The nanobody covered a surface made of a helix, the neighbouring strands and the loops that flank them. Along the helix, basic side chains gave way to a hydrophobic patch, while the strands carried several acidic ones. This surface belonged to a cyanobacterial HicB family antitoxin, from a type II toxin-antitoxin system. All structures and outcomes here were predicted by a model, and none was measured in an experiment.

Target sequence: MLEYKGYTAEIEVDIQAGVLHGRVRDIQDVVTFEAETAAELERKFRRCIDVYLEFCQETQQEPNRPGLQPDSKTIALKATPDLCRAADHAGKSIDSWAQDVLSEAARRSLEPFA

Starting nanobody sequence: QVQLVESGGGLVQAGDSLRLSCAASGRTAFSPTMGWFRQAPGKERERVASINSIEDTIDYADSVKGRFTISRDNAKRTLYLQMNTLKPEDTAVYYCAANYDFYESYWGQGTQVTVSS

The two are predicted to dock like this:
């Protein structure tokens, strides 16, 4: 796992372009990098983070910092009356209903652009 | 709600110059990787010029080398394209773009440049 100054990245292989695409995880800003080989990944990642931080300073913007983004973890939800009613309407437990709704919303948010 | 706004287009004669500006507002896609693209009627959009600060590179399409200059003012969050010695072939809608190589690329609405003979 690549890690630098508190940032981590996801890597995808782009076979058509013949490169590895990296994207910094768990921040709202889109921060990306490319490497031609796996050997270059760490260097390119470190470079893109340094450039991102310098760019934020030069543009007078606060850099996004990843919050604690636990992997494969349980979240706690407050079971409000509306949530309970929605789960009951769907014939599901509140846990099951919430998982289904949140998983669908996440999937939609991750769909690529056409 | 447009985050990148191009300006500076217009109708000019061959041989004239124009300077395009692309202003970013709010927290936007103004990024270390930005570029200018253009699309003429009936043609595919093409890259004109780009800055990639991660790779320390500036690239131009062969058709504009020596005539166009891309530059950027990070403090003003503004990207520029200086277009000299304009030709009728440069007639197109010009777009500012950020992160154009990735799924979450950002584009302006475009500014028309028309170069008459």
């Amino acid at each position: 796992m690549l890690e630098y100054k508190g940032y981590t990245a996801e890597i995808e292989v782009d076979i058509q372009a013949g490169v590895l695409h990296g994207r910094v995880r768990d921040i709202q800003d889109v921060v990306t990098f490319e490497a031609e080989t796996a050997a270059e990944l760490e260097r390119k990642f470190r470079r893109c983070i340094d450039v991102y931080l310098e760019f934020c300073q030069e543009t007078q913007q606060e850099p996004n910092r990843p919050g604690l983004q636990p992997d494969s973890k349980t979240i706690a939800l407050k079971a409000t009356p509306d949530l309970c009613r929605a789960a009951d309407h769907a014939g599901k437990s509140i846990d099951s209903w919430a998982q289904d709704v949140l998983s669908e919303a996440a999937r939609r948010s991750l769909e690529p652009f056409a | 709600q447009v985050q990148l706004v191009e300006s500076g287009g217009g109708l000019v004669q061959a041989g004239d110059s124009l300077r395009l500006s692309c202003a970013a507002s709010g927290r936007t896609a103004f990024s270390p990787t930005m570029g200018w693209f253009r699309q003429a009627p009936g043609k595919e959009r093409e890259r004109v010029a780009s800055i990639n600060s991660i790779e320390d590179t500036i690239d131009y399409a062969d058709s504009v080398k020596g005539r166009f200059t891309i530059s950027r003012d990070n403090a003003k969050r503004t990207l520029y394209l200086q277009m000299n010695t304009l030709k009728p072939e440069d007639t197109a809608v010009y777009y500012c773009a950020a992160n154009y190589d990735f799924y979450e690329s950002y584009w302006g609405q475009g500014t028309q440049v028309t170069v008459s003979s």

Residues are numbered sequentially along each chain, without an antibody numbering scheme. Every substitution was in the binder.

## Mutant 1: F30→L, S53→L, D101→G

In the starting binder, F30 of CDR1 lay against target F55 and T59, and S53 of CDR2 made a backbone hydrogen bond with target R47. D101 of CDR3 had no steady partner.

Predicted affinity increased greatly, making this the best design so far. L30 kept target F55, L53 added contact with target V51 while retaining the backbone bond, and G101 just grazed target T32 and E34. Covering V51 and removing a charge near the acidic E34 may both have helped, but their effects could not be separated.

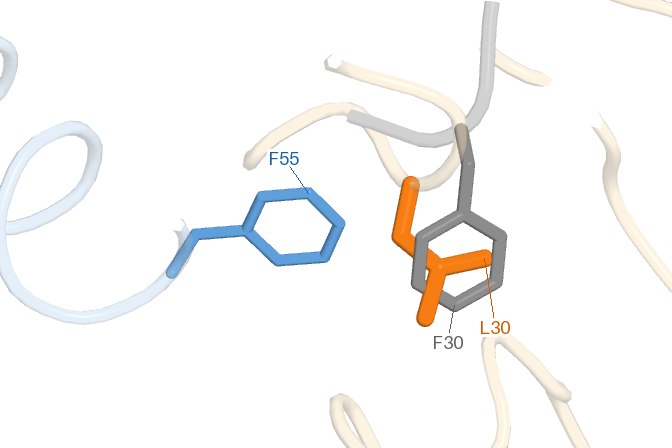
F30→L beside target F55, with the old binder overlaid on the new pose; close-ups show old side chains in gray, new ones in orange and target residues in blue. Dashes in these pictures mark polar contacts in a single prediction; a bond that most other predictions lack is treated as absent in the text.

## Mutant 2: T28→Y

Binder T28, in CDR1, rested against target D29 and Y52.

The mutant outperformed its parent in silico and was carried forward. Tyrosine kept those neighbours and also reached target V31 and F55. Its ring probably covered hydrophobic surface that threonine was too short to reach.

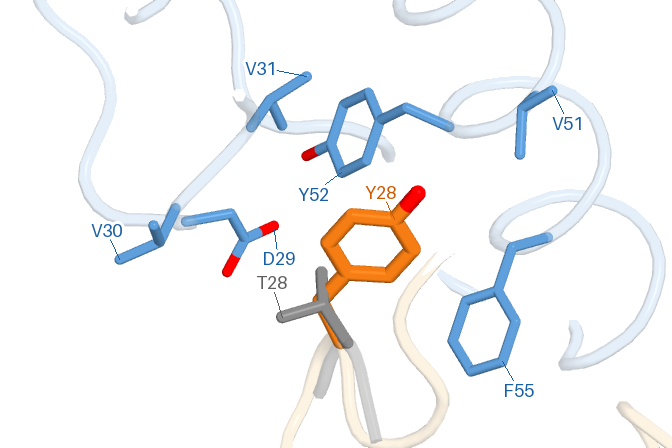
T28→Y among target D29, V30, V31, V51, Y52 and F55.

## Mutant 3: S31→A, F102→L, E104→L

Binder S31, in CDR1, had no lasting contact. In CDR3, F102 leaned on target H21, while E104 formed a salt bridge with target R23 and touched target V30.

Predicted binding was improved, and all three substitutions entered the best design so far. A31 still had no partner. L102 lay against target E34 and bonded to it through the backbone, and L104 kept V30 without the salt bridge. Elsewhere, binder E55 gained a salt bridge with target R43, and binder Y103 a hydrogen bond with target D14. CDR3 may have settled more snugly, though no single change could be credited.

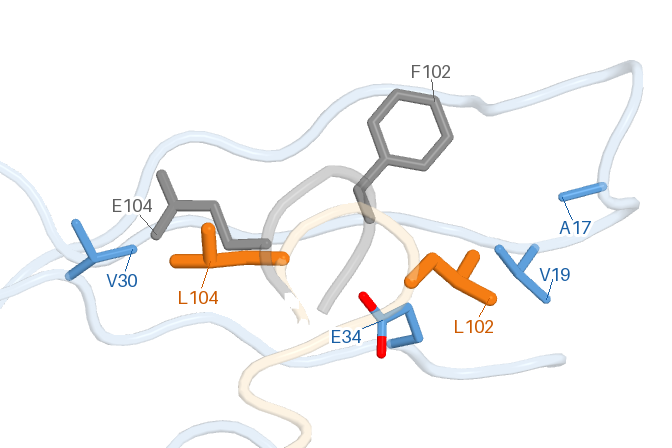
F102→L and E104→L near target A17, V19, V30 and E34, with the old binder overlaid on the new pose.

## Mutant 4: E55→D

Binder E55, in CDR2, formed salt bridges with target R43 and K44.

This substitution was predicted to weaken binding sharply and was dropped. Aspartate held only K44, and binder Y103 also lost its bond to target D14. The charge was the same, so the shorter reach was the likely problem.

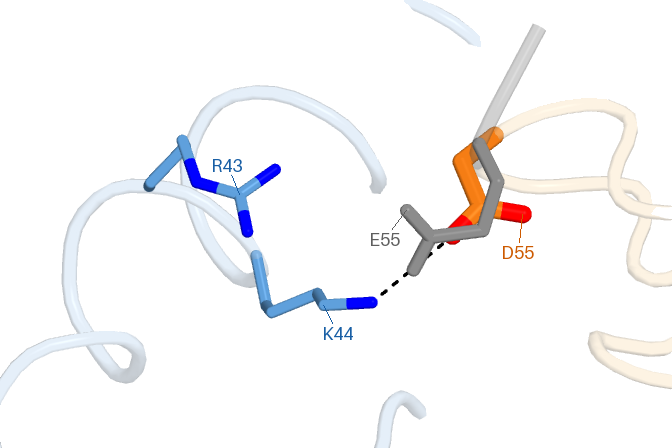
E55→D beside target R43 and K44.

## Mutant 5: N52→D

Binder N52, in CDR2, made no steady contact with the target.

Predicted binding was essentially unchanged, and asparagine stayed. Aspartate found no partner either, which suggested that the added charge lay too far from the target to matter.

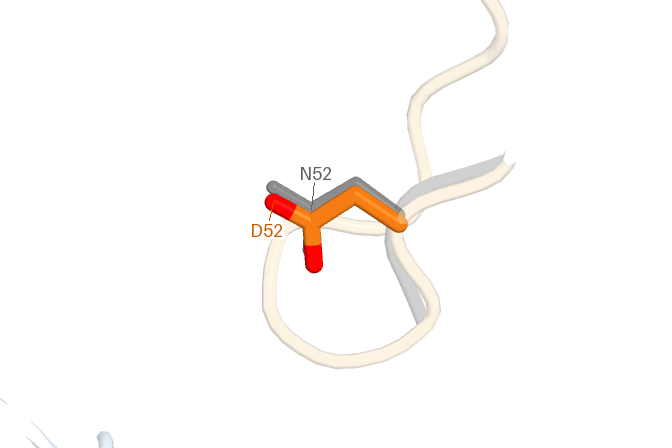
N52→D, with no target residue close enough to be drawn.

## Mutant 6: N99→R

In the best design so far, N99 of CDR3 likewise lacked a steady partner.

Predicted affinity stayed about level, so the substitution was not kept. Arginine formed no lasting salt bridge despite the nearby target E34, and binder Y28 lost touch with target V31. A complementary charge apparently offered little without an actual pairing.

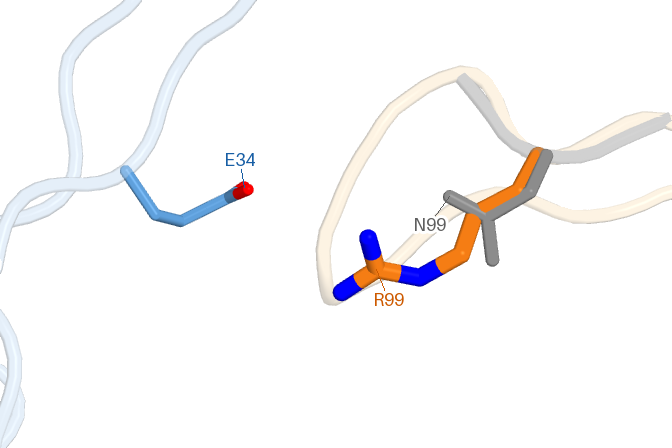
N99→R near target E34.

## Mutant 7: Y28→F

Binder Y28 nestled against target V31, Y52 and F55.

The mutant was expected to be a much weaker binder and was set aside. Of those neighbours, phenylalanine kept only F55, although its backbone bonded to target Q61. Binder P32 also lost target V51. The hydroxyl may have helped position the ring, but no hydrogen bond from it was identified to explain so large an effect.

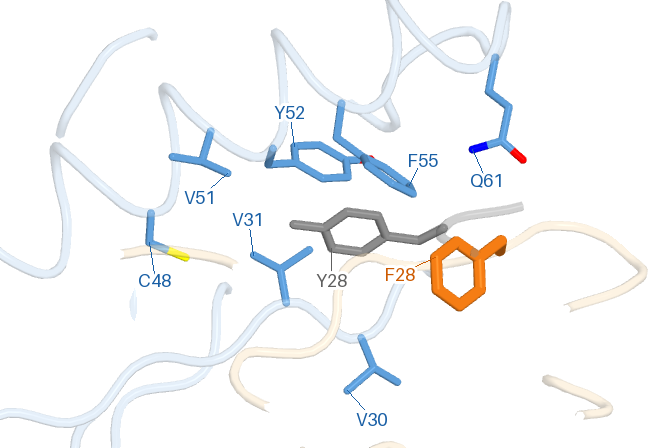
Y28→F among target V30, V31, C48, V51, Y52, F55 and Q61.

## Mutant 8: I54→Y, Y100→R, G101→L

Binder I54, in CDR2, sat against target K44, R47 and C48. In CDR3, the backbone of Y100 bonded to target T32, and G101 brushed T32 and E34.

This combination underperformed badly in silico and was discarded. The model could not place the binder reliably, so new contacts could not be read. Extra bulk at 54 or 101 may have crowded the interface.

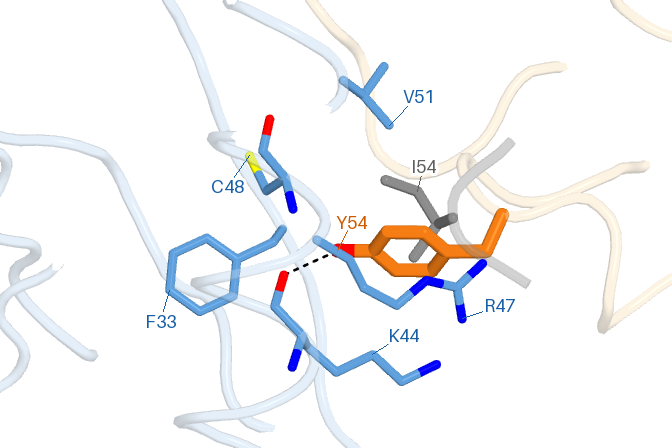
I54→Y with target F33, K44, R47, C48 and V51.

## Mutant 9: Y28→F, L30→F, G101→D

Binder Y28 touched target V31, Y52 and F55, L30 shared F55, and G101 lay lightly against target T32 and E34.

Predicted affinity fell steeply, and none of the changes was kept. The binder shifted, with F30 spreading over target V31, V51, Y52 and F55, and D101 pairing with target R23. F28 again held only F55 and a backbone bond to Q61. The new contacts seemingly did not compensate for Y28→F, which had been costly alone.

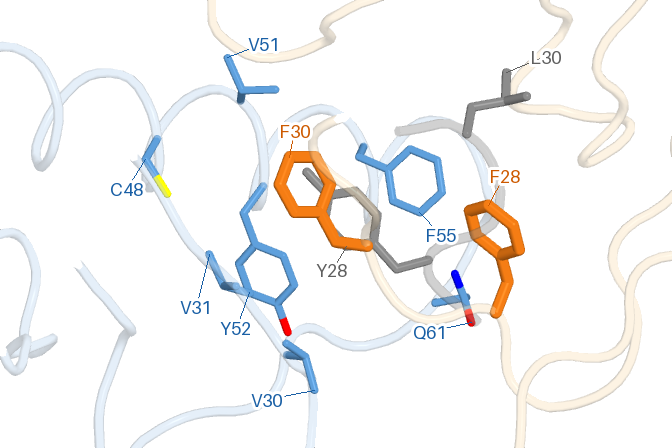
Y28→F and L30→F among target V30, V31, C48, V51, Y52, F55 and Q61.

## Mutant 10: L30→Y

Binder L30 rested on F55 of the target helix.

Predicted binding was greatly reduced, so leucine remained. Tyrosine touched both F55 and target V51, but binder P32 and L53 lost their hold on V51. The larger ring probably displaced neighbours that had already covered this spot well.

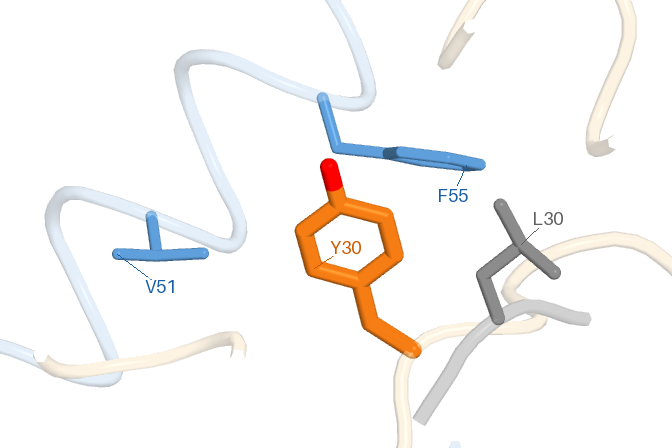
L30→Y beside target V51 and F55, with the old binder overlaid on the new pose.

## Mutant 11: L30→F, E55→D, L102→Y

Binder L30 contacted target F55, E55 bridged target R43 and K44, and L102 lay along target E34 with a backbone bond.

Together, the substitutions were predicted to weaken binding severely and were rejected. F30 kept F55, but binder P32 and L53 again lost target V51, and D55 missed R43. Y102 traded E34 for target E12, D14 and H21, hydrogen bonding to E12. Given mutant 4, E55→D might have been enough to cause the loss.

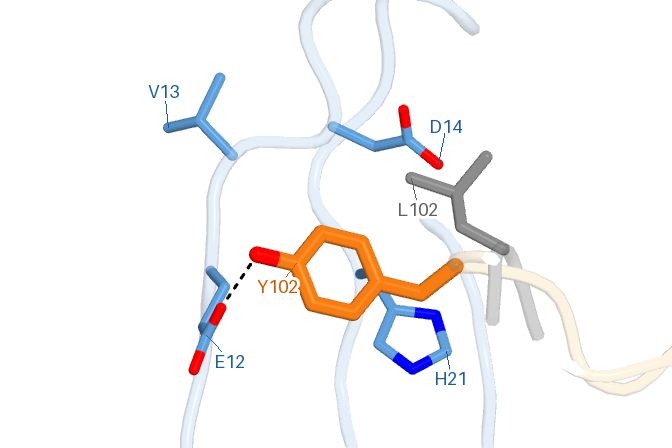
L102→Y near target E12, V13, D14 and H21, with the old binder overlaid on the new pose.

## Mutant 12: Y28→L, E55→W, Y103→M

Binder Y28 covered target V31, Y52 and F55, E55 paired with target R43 and K44, and Y103 hydrogen bonded to target D14.

The result was expected to be a far weaker binder and went no further. No trustworthy pose emerged. Removing a ring, a charge and a hydroxyl plausibly loosened all three CDRs at once.

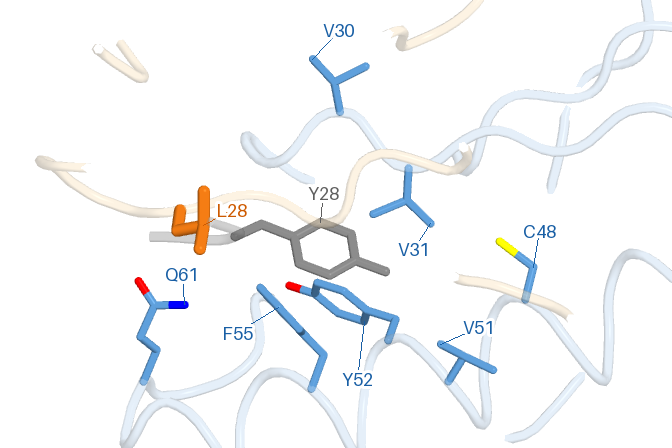
Y28→L with target V30, V31, C48, V51, Y52, F55 and Q61.

## Mutant 13: R27→D, L102→Y, L104→I

Binder R27, in CDR1, formed a salt bridge with target D29 and hydrogen bonds with target Q61 and the E62 backbone. L102 met target E34, and L104 met target V30.

Predicted affinity decreased dramatically, and the mutant was abandoned. Its placement was uncertain. Repulsion between the new aspartate and target D29 was a plausible cause, although the CDR3 changes may have contributed.

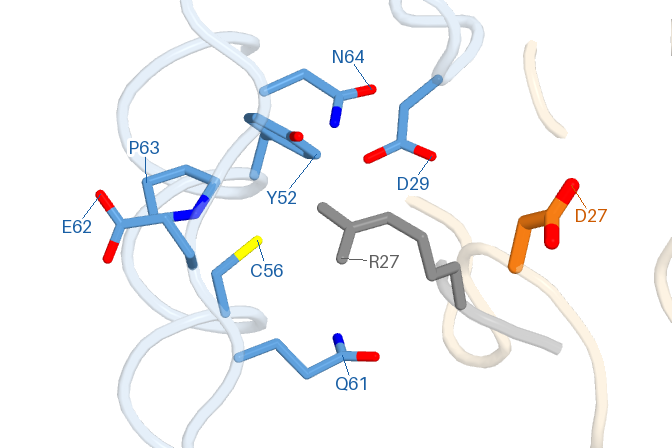
R27→D near target D29, Y52, C56, Q61, E62, P63 and N64, with the mutant overlaid on the earlier pose.

## Mutant 14: Y28→N, L30→F, D56→N

Binder Y28 and L30 shared target F55, with Y28 also reaching V31 and Y52. D56, in CDR2, formed a salt bridge with target R47.

In silico, this mutant underperformed by a wide margin and was not retained. N28 left the hydrophobic patch for target D29 and a bond to the V30 backbone. F30 touched target V51 and F55, while the neutral N56 had no steady partner. Losing either the tyrosine ring or the salt bridge could have mattered.

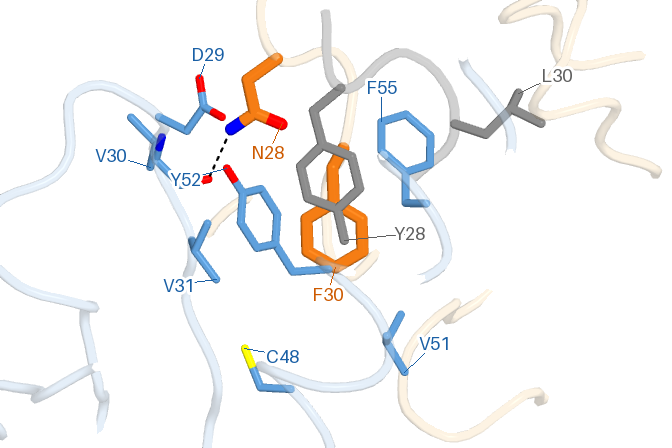
Y28→N and L30→F among target D29, V30, V31, C48, V51, Y52 and F55.

## Mutant 15: Y28→T, L30→F, L102→Y

Binder Y28 lay on target V31, Y52 and F55, with L30 also on F55 and L102 on target E34.

Predicted binding was much reduced, leaving the best design so far in place. The pose moved, T28 had no steady contact, and F30 took over the tyrosine's partners along with target V51. Y102 lay against target E12 and H21. As in mutant 9, a ring at 30 appeared to be a poor stand-in for Y28.

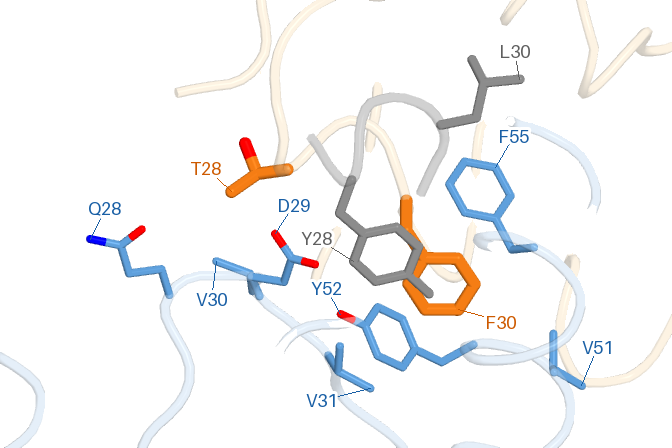
Y28→T and L30→F among target Q28, D29, V30, V31, V51, Y52 and F55, with the old binder overlaid on the new pose.

## Mutant 16: Y28→M, I54→E, G101→V

Binder Y28 contacted target V31, Y52 and F55, I54 lay against target K44, R47 and C48, and G101 skimmed target T32 and E34.

Predicted affinity dropped heavily, and these changes were discarded. The model found no dependable arrangement. Losing the ring, putting a charge against C48 or crowding the strand at 101 could each have been responsible.

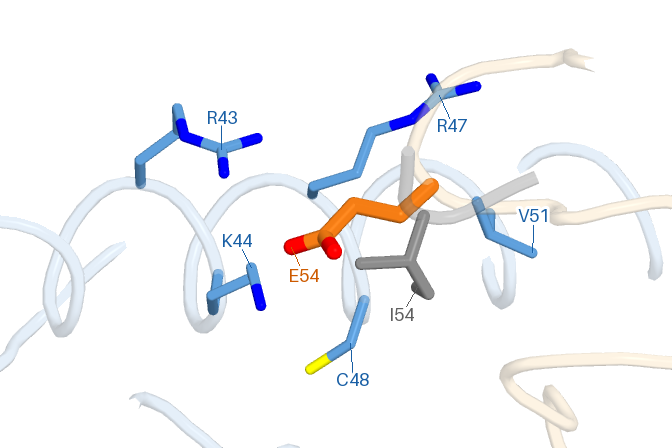
I54→E near target R43, K44, R47, C48 and V51, with the mutant overlaid on the earlier pose.

## What the target wants from a binder

The best design overall was mutant 3, which carried T28→Y, F30→L, S31→A, S53→L, D101→G, F102→L and E104→L. It had a confidently modelled interface and was expected to be a much stronger binder than the starting nanobody.

Final sequence: QVQLVESGGGLVQAGDSLRLSCAASGRYALAPTMGWFRQAPGKERERVASINLIEDTIDYADSVKGRFTISRDNAKRTLYLQMNTLKPEDTAVYYCAANYGLYLSYWGQGTQVTVSS

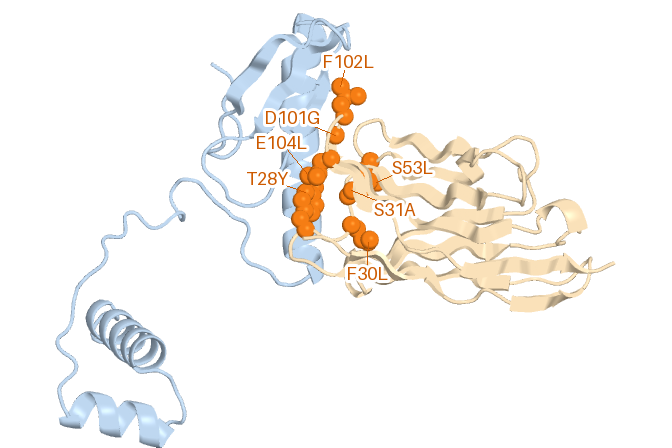
The final complex, with the target in pale blue, the binder in pale orange and side chains that differ from the start as orange spheres.

On the target's hydrophobic patch of V31, V51, Y52 and F55, the predictions favored tyrosine at binder position 28, supported by the compact L30, P32 and L53. Around it, they favored complementary charges: binder R27 for target D29, E55 for R43 and K44, and D56 for R47. Binder I54 supplied nonpolar contact beside target C48, and framework N74 and R77 hydrogen bonded to target E58 and Q61.

In CDR3, the favored design had G101, backbone bonds from Y100 and L102 to target T32 and E34, Y103 bonded to target D14, and L104 against target V30. These preferences were less certain, since none of these positions was changed alone.

The clearest things to avoid, according to the predictions, were removing the hydroxyl at binder position 28, enlarging L30 to tyrosine and shortening E55. Replacing R27, I54, D56 or G101 also fared poorly, though only in combinations. Adding a charge at 52 or 99, where it found no partner, brought no predicted gain.